# Designing a minibinder against the strand edges of CopC

A β-strand edge poses a double chemical problem: its backbone needs hydrogen-bond partners, while the greasy side chains beside it need cover from water. Our target, the copper resistance protein CopC from Enterobacteriaceae, presents such edges to a 90-residue minibinder. All structures and binding effects here are model predictions, and experiments might show otherwise.

Target: MLILRQLSPPIKLNLQSPPKQLALSFTESLEPSFSKAELKNADGHIIPAGKPALVPKDKATLIVPVSTTFDKGQYEVDWTALSVDGHKTQGKYTFIVK

Starting binder: GSEEEEKFFEVEIPGIPAKKADKLTLRLIKLLKKELKDYKPKILIIPPPDKGGYADIVVLIKATNVSEKKIKKILKKMSKVVEEVIKENQ

Folding the sequences together gives this model.
Amino acid sequence: MLILRQLSPPIKLNLQSPPKQLALSFTESLEPSFSKAELKNADGHIIPAGKPALVPKDKATLIVPVSTTFDKGQYEVDWTALSVDGHKTQGKYTFIVK
Amino acid sequence: GSEEEEKFFEVEIPGIPAKKADKLTLRLIKLLKKELKDYKPKILIIPPPDKGGYADIVVLIKATNVSEKKIKKILKKMSKVVEEVIKENQ
């Protein structure tokens, strides 16, 4: 059973488990060298992330490996995506590890 | 109106075998990009950790000018994809 909620900013997601990776999908093919996601804890400290990679059959989807160990609490994901035609976009998500 | 209206939807998919999560993630991205191609979609999927046991997948969909009717239709298609992936032998 899938659970649908419409959200209003600020976007906060409640996770039942710590994430292992983020899969971010966009409308345009990306430049992997200049596309990234950064994870921060509630104190603003950067949590180490792995090297971003594109999905081989979908160059508009970025996979960002993240640490597998998270304390309970609130985290912020800041992402930047650069398309192959030079358009830069960015966004932010908040998630809560219960 | 004439202005773009951004909408955000969270879809929680509970109880997925962790070993199926990567395949399901790619299948859901393919479906969502197809269904939302005219709505400027941005999709974030947060699959569960490790390949052991069961866990939840959380999907965040940002789309512009999408109707509630369209999202509910997409949710039904997502449910079918989940069922298909779970039933596969791999």

Each round changes the binder and is judged against the best design so far.

## The paired strands and neighbouring helices

Round 1. Is binding diminished with isoleucine in place of Phe8, glutamine in place of Lys42 and tryptophan in place of Ile43?

Result: Yes, it is predicted to diminish. Originally, Phe8 and Ile43 pair with the backbone of target Leu7 and Ser25, while Lys42 lies against target Phe26 and Trp79. The variant has no reliable placement, and no single change can be blamed.

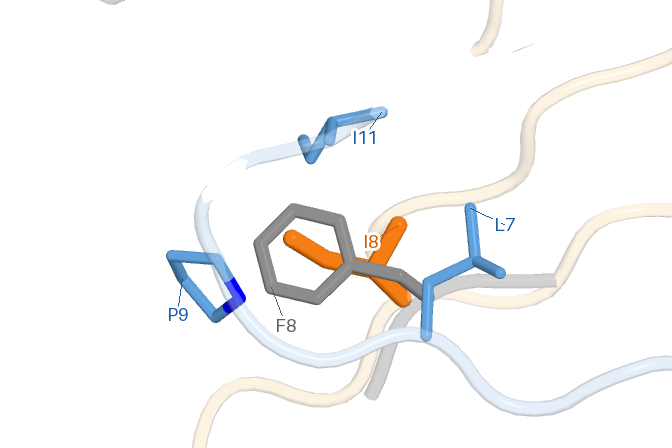
Isoleucine in place of Phe8 near target Leu7, Pro9 and Ile11, with old side chains gray, new ones orange and target residues blue. Throughout, dashed lines are the polar contacts of just the one model drawn; the text follows the consensus of the predictions, so the two can differ.

Round 2. True or false: lysine in place of Ser79 changes binding very little.

Result: False; predicted binding deteriorates sharply. This second-helix serine only grazes target Leu2, which hardly explains why the variant finds no dependable fit.

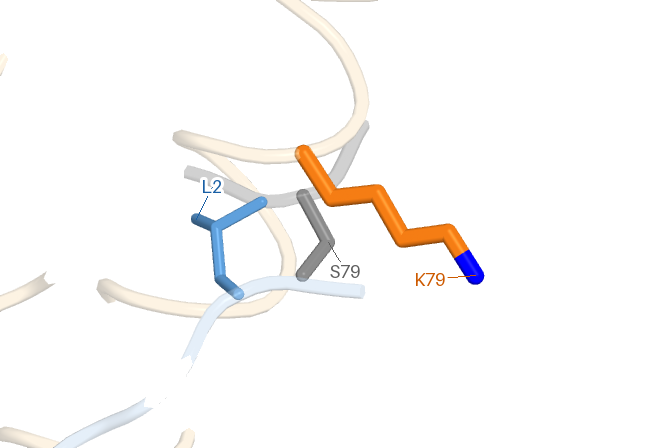
Lysine in place of Ser79 near target Leu2.

Round 3. Would threonine in place of Lys33 loosen the binder's grip?

Result: Yes, its modelled grip loosens greatly, and its position becomes uncertain. From the first helix, Lys33 hydrogen-bonds to target Phe26's backbone and forms a salt bridge with target Asp58. Threonine presumably lacks the reach and charge required.

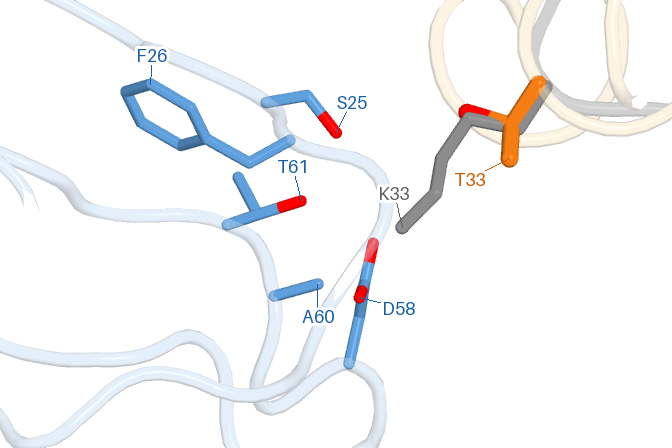
Threonine in place of Lys33, overlaid on the earlier pose, near target Phe26 and Asp58.

Round 4. Where does the design land with leucine in place of Glu6?

Result: Far below the best design so far, by prediction, with no settled docking. This first-strand glutamate has no consistent target partner, so contacts offer no explanation.

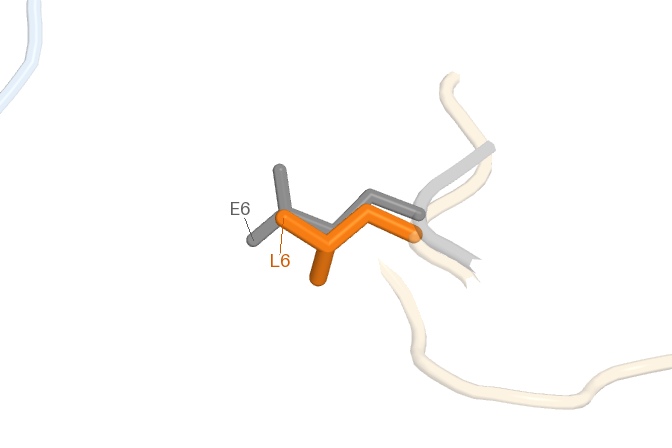
Leucine in place of Glu6, with no target residue close enough to draw.

## Along the second strand

Round 5. What should we expect from methionine in place of Leu44?

Result: Binding is expected to diminish greatly. Leu44 nestles among target Leu22, Leu24 and Tyr93. Methionine is also hydrophobic, and without a trustworthy complex the cause stays unclear.

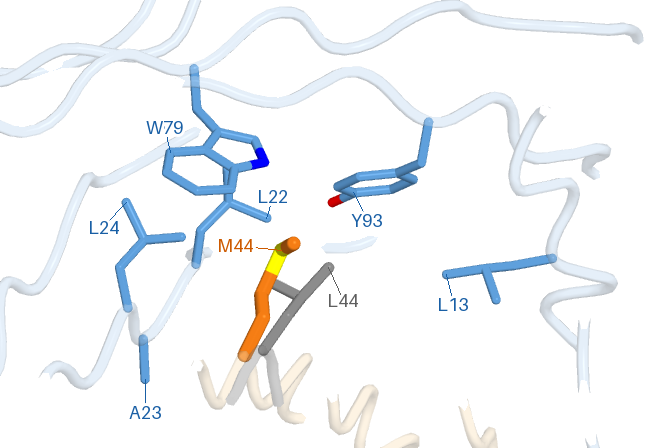
Methionine in place of Leu44 near target Leu22, Leu24 and Tyr93.

Round 6. Does lysine in place of Ile45 make a weaker binder?

Result: Yes, a much weaker one in the model, with no convincing placement. Ile45 pairs with the backbone of target Ala23. Lysine favors strands less than isoleucine and may unsettle that pairing. The starting design still stands.

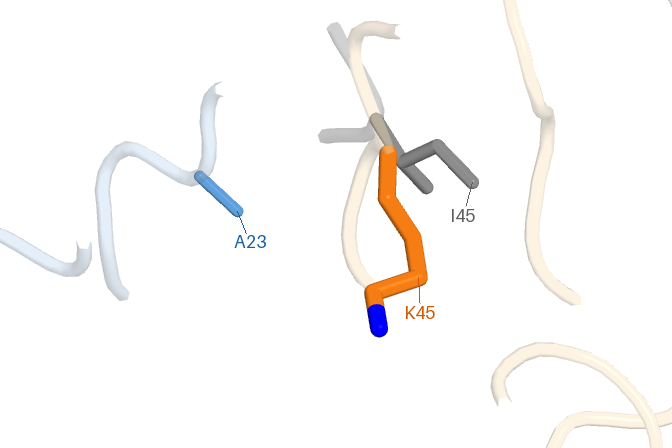
Lysine in place of Ile45 near target Ala23.

Round 7. Is binding diminished with leucine in place of Ile46, valine in place of Pro47 and threonine in place of Val58?

Result: No; predicted binding is greatly enhanced, and all three changes carry forward. Leu46 keeps target Leu15 and Pro19 and adds Leu22. Pro47 merely rested against target Gln21, whereas Val47 forms backbone hydrogen bonds with target Lys20 and Gln21. On the third strand, Thr58 keeps target Leu15 but loses Leu13. Valine has the backbone NH that proline lacks, plausibly extending the strand pairing, though no change is tested alone.

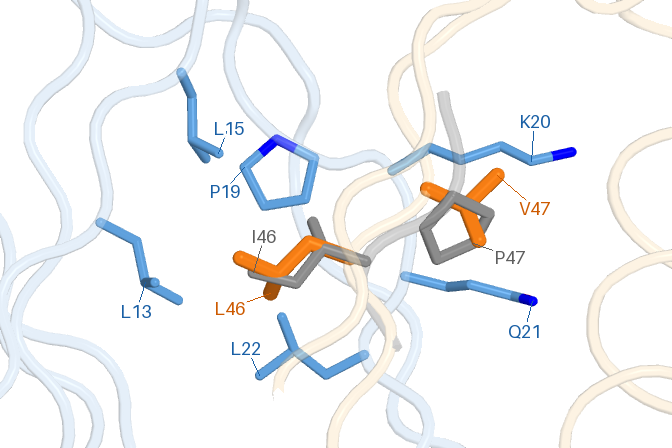
Leucine in place of Ile46 and valine in place of Pro47 near target Leu15, Pro19, Lys20, Gln21 and Leu22.

Round 8. True or false: in this new background, methionine in place of Leu44 changes binding very little.

Result: True, by prediction, so leucine stays. Either side chain touches target Leu24 and Tyr93. The contrast with round 5 suggests that a better-anchored binder tolerates more.

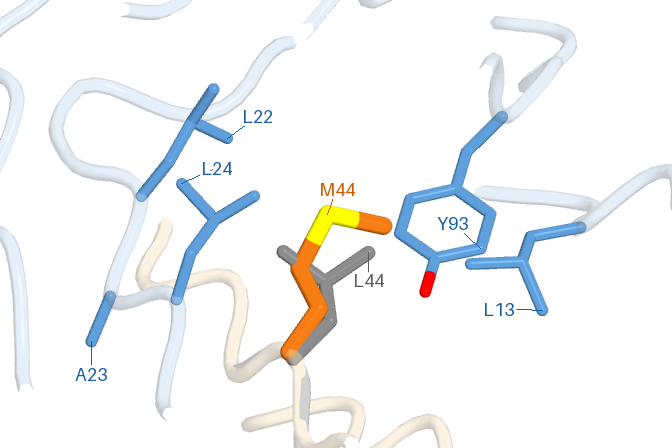
Methionine in place of Leu44 near target Leu24 and Tyr93.

## Across the first and second strands

Round 9. Would the grip loosen with glutamate in place of Phe9, tyrosine in place of Lys42 and isoleucine in place of Leu46?

Result: Yes, the computed grip loosens greatly. Tyr42 adds target Trp79 and Ile46 adds target Tyr93, but binder Leu60 loses that tyrosine. Glu9 inherits target Leu4 and Gln6, and charge beside that leucine may be costly.

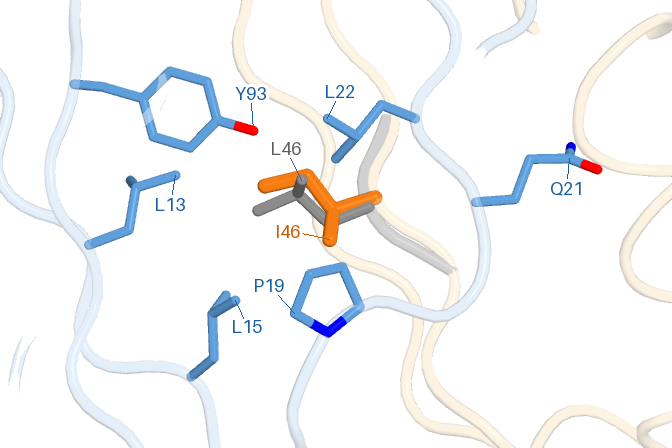
Isoleucine in place of Leu46 near target Leu15, Pro19, Leu22 and Tyr93.

Round 10. Where do we land with tyrosine in place of Glu12, alanine in place of Lys42 and threonine in place of Ile71?

Result: Probably below the best design so far, according to the model. Tyr12 keeps its backbone bond to target Ile3 and adds side-chain contact, while Ala42 still meets target Phe26. On the second helix, Thr71 gives up target Leu4, perhaps leaving it poorly covered.

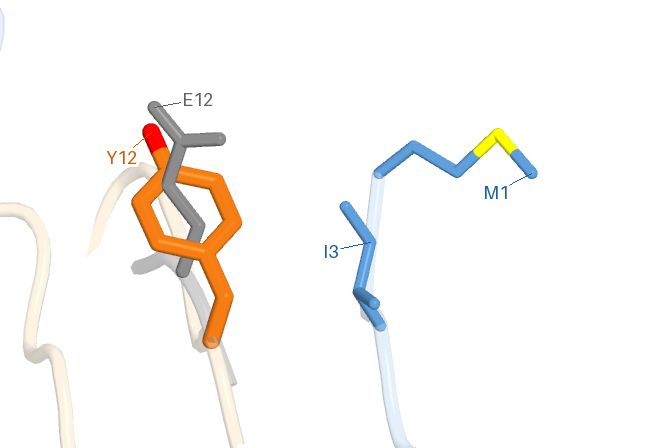
Tyrosine in place of Glu12 near target Met1 and Ile3.

## Around the target's proline-rich loop

Round 11. What is the expected effect of aspartate in place of Pro48?

Result: Binding is expected to fall steeply. At the second strand's end, proline only brushes the target loop from Ser17 to Lys20. Aspartate hydrogen-bonds to target Ser17, but that may not repay stripping water from a charge.

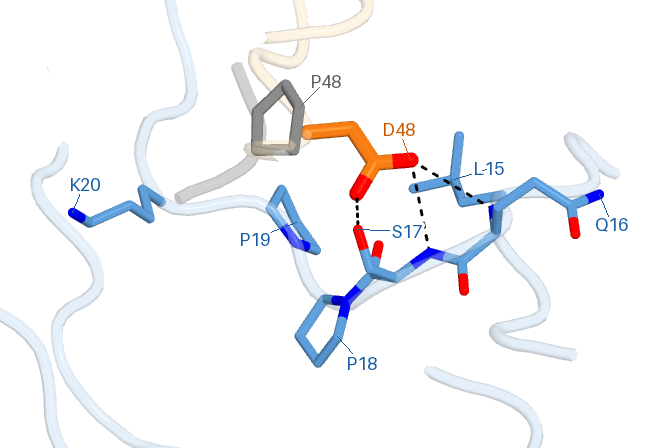
Aspartate in place of Pro48 near target Ser17, Pro18 and Pro19.

Round 12. Is the binder weaker with isoleucine in place of Leu46, tryptophan in place of Val47 and phenylalanine in place of Leu60?

Result: Yes, predicted to be far weaker. Ile46 keeps leucine's partners, and third-strand Phe60 adds target Leu7 and Leu13. Trp47 spreads over target Gln21, Ala23 and Ile63 but loses the backbone bond to Lys20. Added bulk may disturb the pairing.

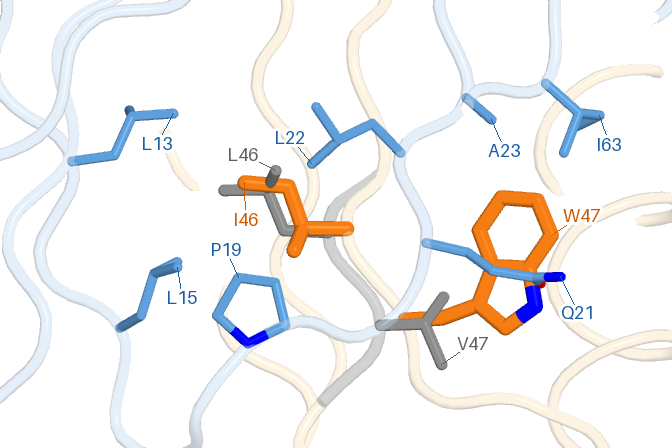
Isoleucine in place of Leu46 and tryptophan in place of Val47 near target Pro19, Gln21, Ala23 and Ile63.

Round 13. Is binding diminished with methionine in place of Pro48?

Result: No; predicted binding is enhanced, and methionine carries forward. Where proline skimmed the loop, methionine settles against target Leu15 and Pro19. Together with round 11, this suggests a patch that prefers flexible, nonpolar cover to charge.

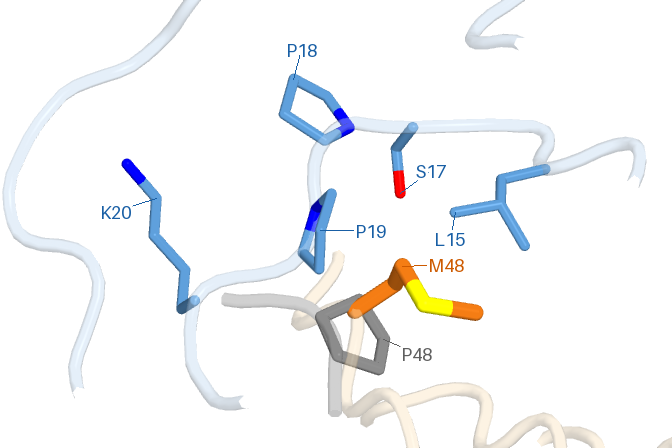
Methionine in place of Pro48 near target Leu15 and Pro19.

## The hydrophobic face and its rim

Round 14. True or false: leucine in place of Phe9, alanine in place of Lys42 and phenylalanine in place of Leu44 together change little.

Result: False; modelled binding deteriorates markedly. Leu9 retains target Leu4 and Gln6, but Ala42 loses target Phe26 and Trp79. Phe44 adds target Leu13 and Val77, possibly crowding the site.

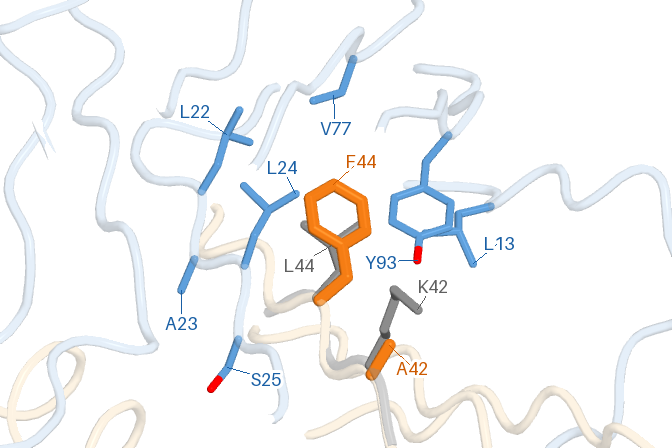
Phenylalanine in place of Leu44 and alanine in place of Lys42 near target Leu13, Leu24, Val77 and Tyr93.

Round 15. Would the grip loosen with glutamate in place of Leu26, alanine in place of Val47 and proline in place of Met48?

Result: Yes, the predicted grip loosens greatly, leaving no reliable complex. First-helix Leu26 covered target Val55, Val47 paired with target Lys20 and Gln21, and Met48 covered target Leu15 and Pro19. Undoing round 13 probably contributes, but the effects cannot be separated.

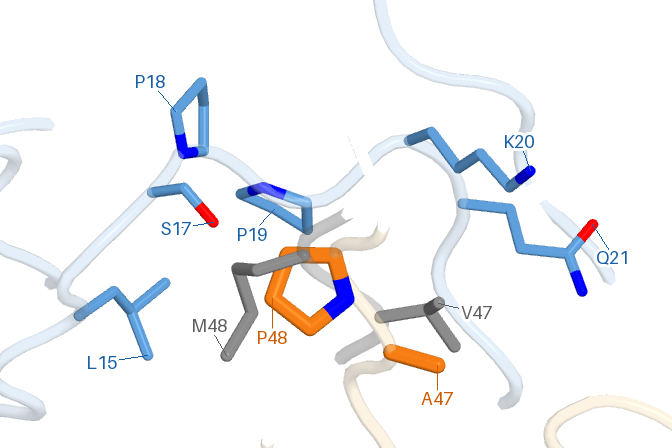
Proline in place of Met48 and alanine in place of Val47 near target Leu15, Pro19, Lys20 and Gln21.

Round 16. Where do we land with threonine in place of Asp22, phenylalanine in place of Ile43 and alanine in place of Leu46?

Result: On par, by prediction, so none is kept. First-helix Thr22 loses aspartate's hydrogen bond to target Gln21, while Phe43 preserves the pairing with target Ser25. Ala46 retains only target Leu15, so leucine's wider reach seems dispensable in this combination.

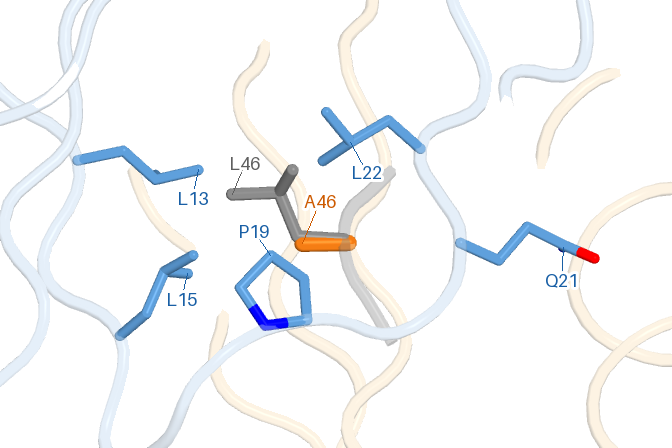
Alanine in place of Leu46 near target Leu15, Pro19 and Leu22.

Round 17. What should we expect from isoleucine in place of Lys42?

Result: Essentially no effect is expected, and lysine stays. Both meet target Phe26 and Trp79, suggesting that lysine contributes its hydrocarbon stem rather than its charge.

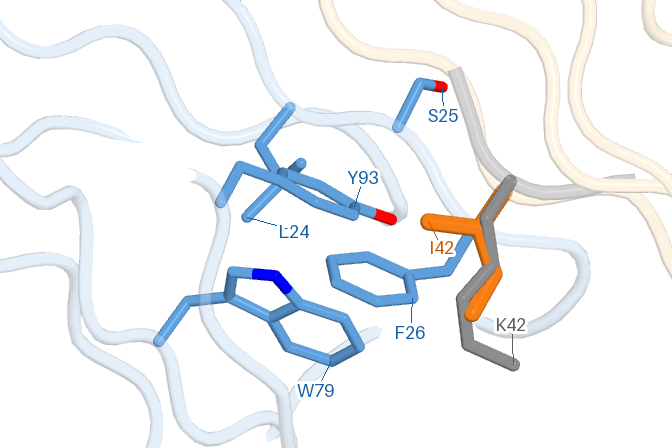
Isoleucine in place of Lys42 near target Phe26 and Trp79.

Round 18. Is the binder weaker with tyrosine in place of Phe9, glutamine in place of Glu12 and arginine in place of Lys33?

Result: Not weaker, just equivalent in the model, so none is adopted. Tyr9 keeps target Leu4 and Gln6, and Gln12 still pairs with target Ile3. Arg33 loses the bond to target Phe26 but retains the salt bridge to Asp58, which may matter more.

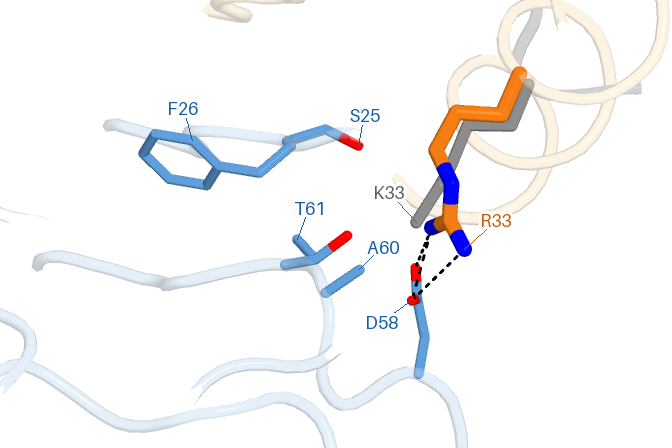
Arginine in place of Lys33 near target Phe26 and Asp58.

## What this target wants

The best design comes from round 13 and carries Leu46, Val47, Met48 and Thr58. Its interface is confidently modelled, and it is predicted to bind far better than the start.

Final binder: GSEEEEKFFEVEIPGIPAKKADKLTLRLIKLLKKELKDYKPKILILVMPDKGGYADITVLIKATNVSEKKIKKILKKMSKVVEEVIKENQ

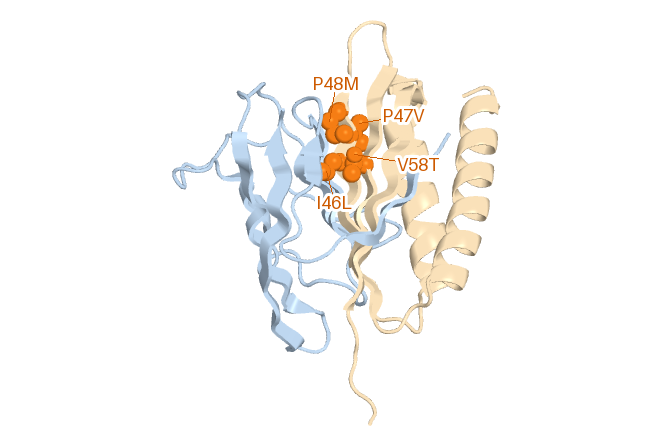
The final complex, with the target pale blue, the binder pale orange and changed side chains as orange spheres.

The predictions favor backbone pairing along both edges: binder positions 8, 10 and 12 with target Leu7, Arg5 and Ile3, and binder positions 43, 45 and 47 with target Ser25, Ala23, Gln21 and Lys20. For side chains, they favor valine at binder position 47, methionine at 48, leucine at 44 and a long positive residue at 33, facing target Asp58. Less certainly, they favor an aromatic at 9, a substantial hydrocarbon chain at 42 and nonpolar cover from 71 for target Leu4.

They disfavor aspartate at 48 and, at least in the starting design, lysine at 45 or 79, threonine at 33 and leucine at 6. Large aromatics at 44, 47 and 60 also warrant caution, though each was tried only alongside other changes: touching more of CopC does not ensure better predicted binding.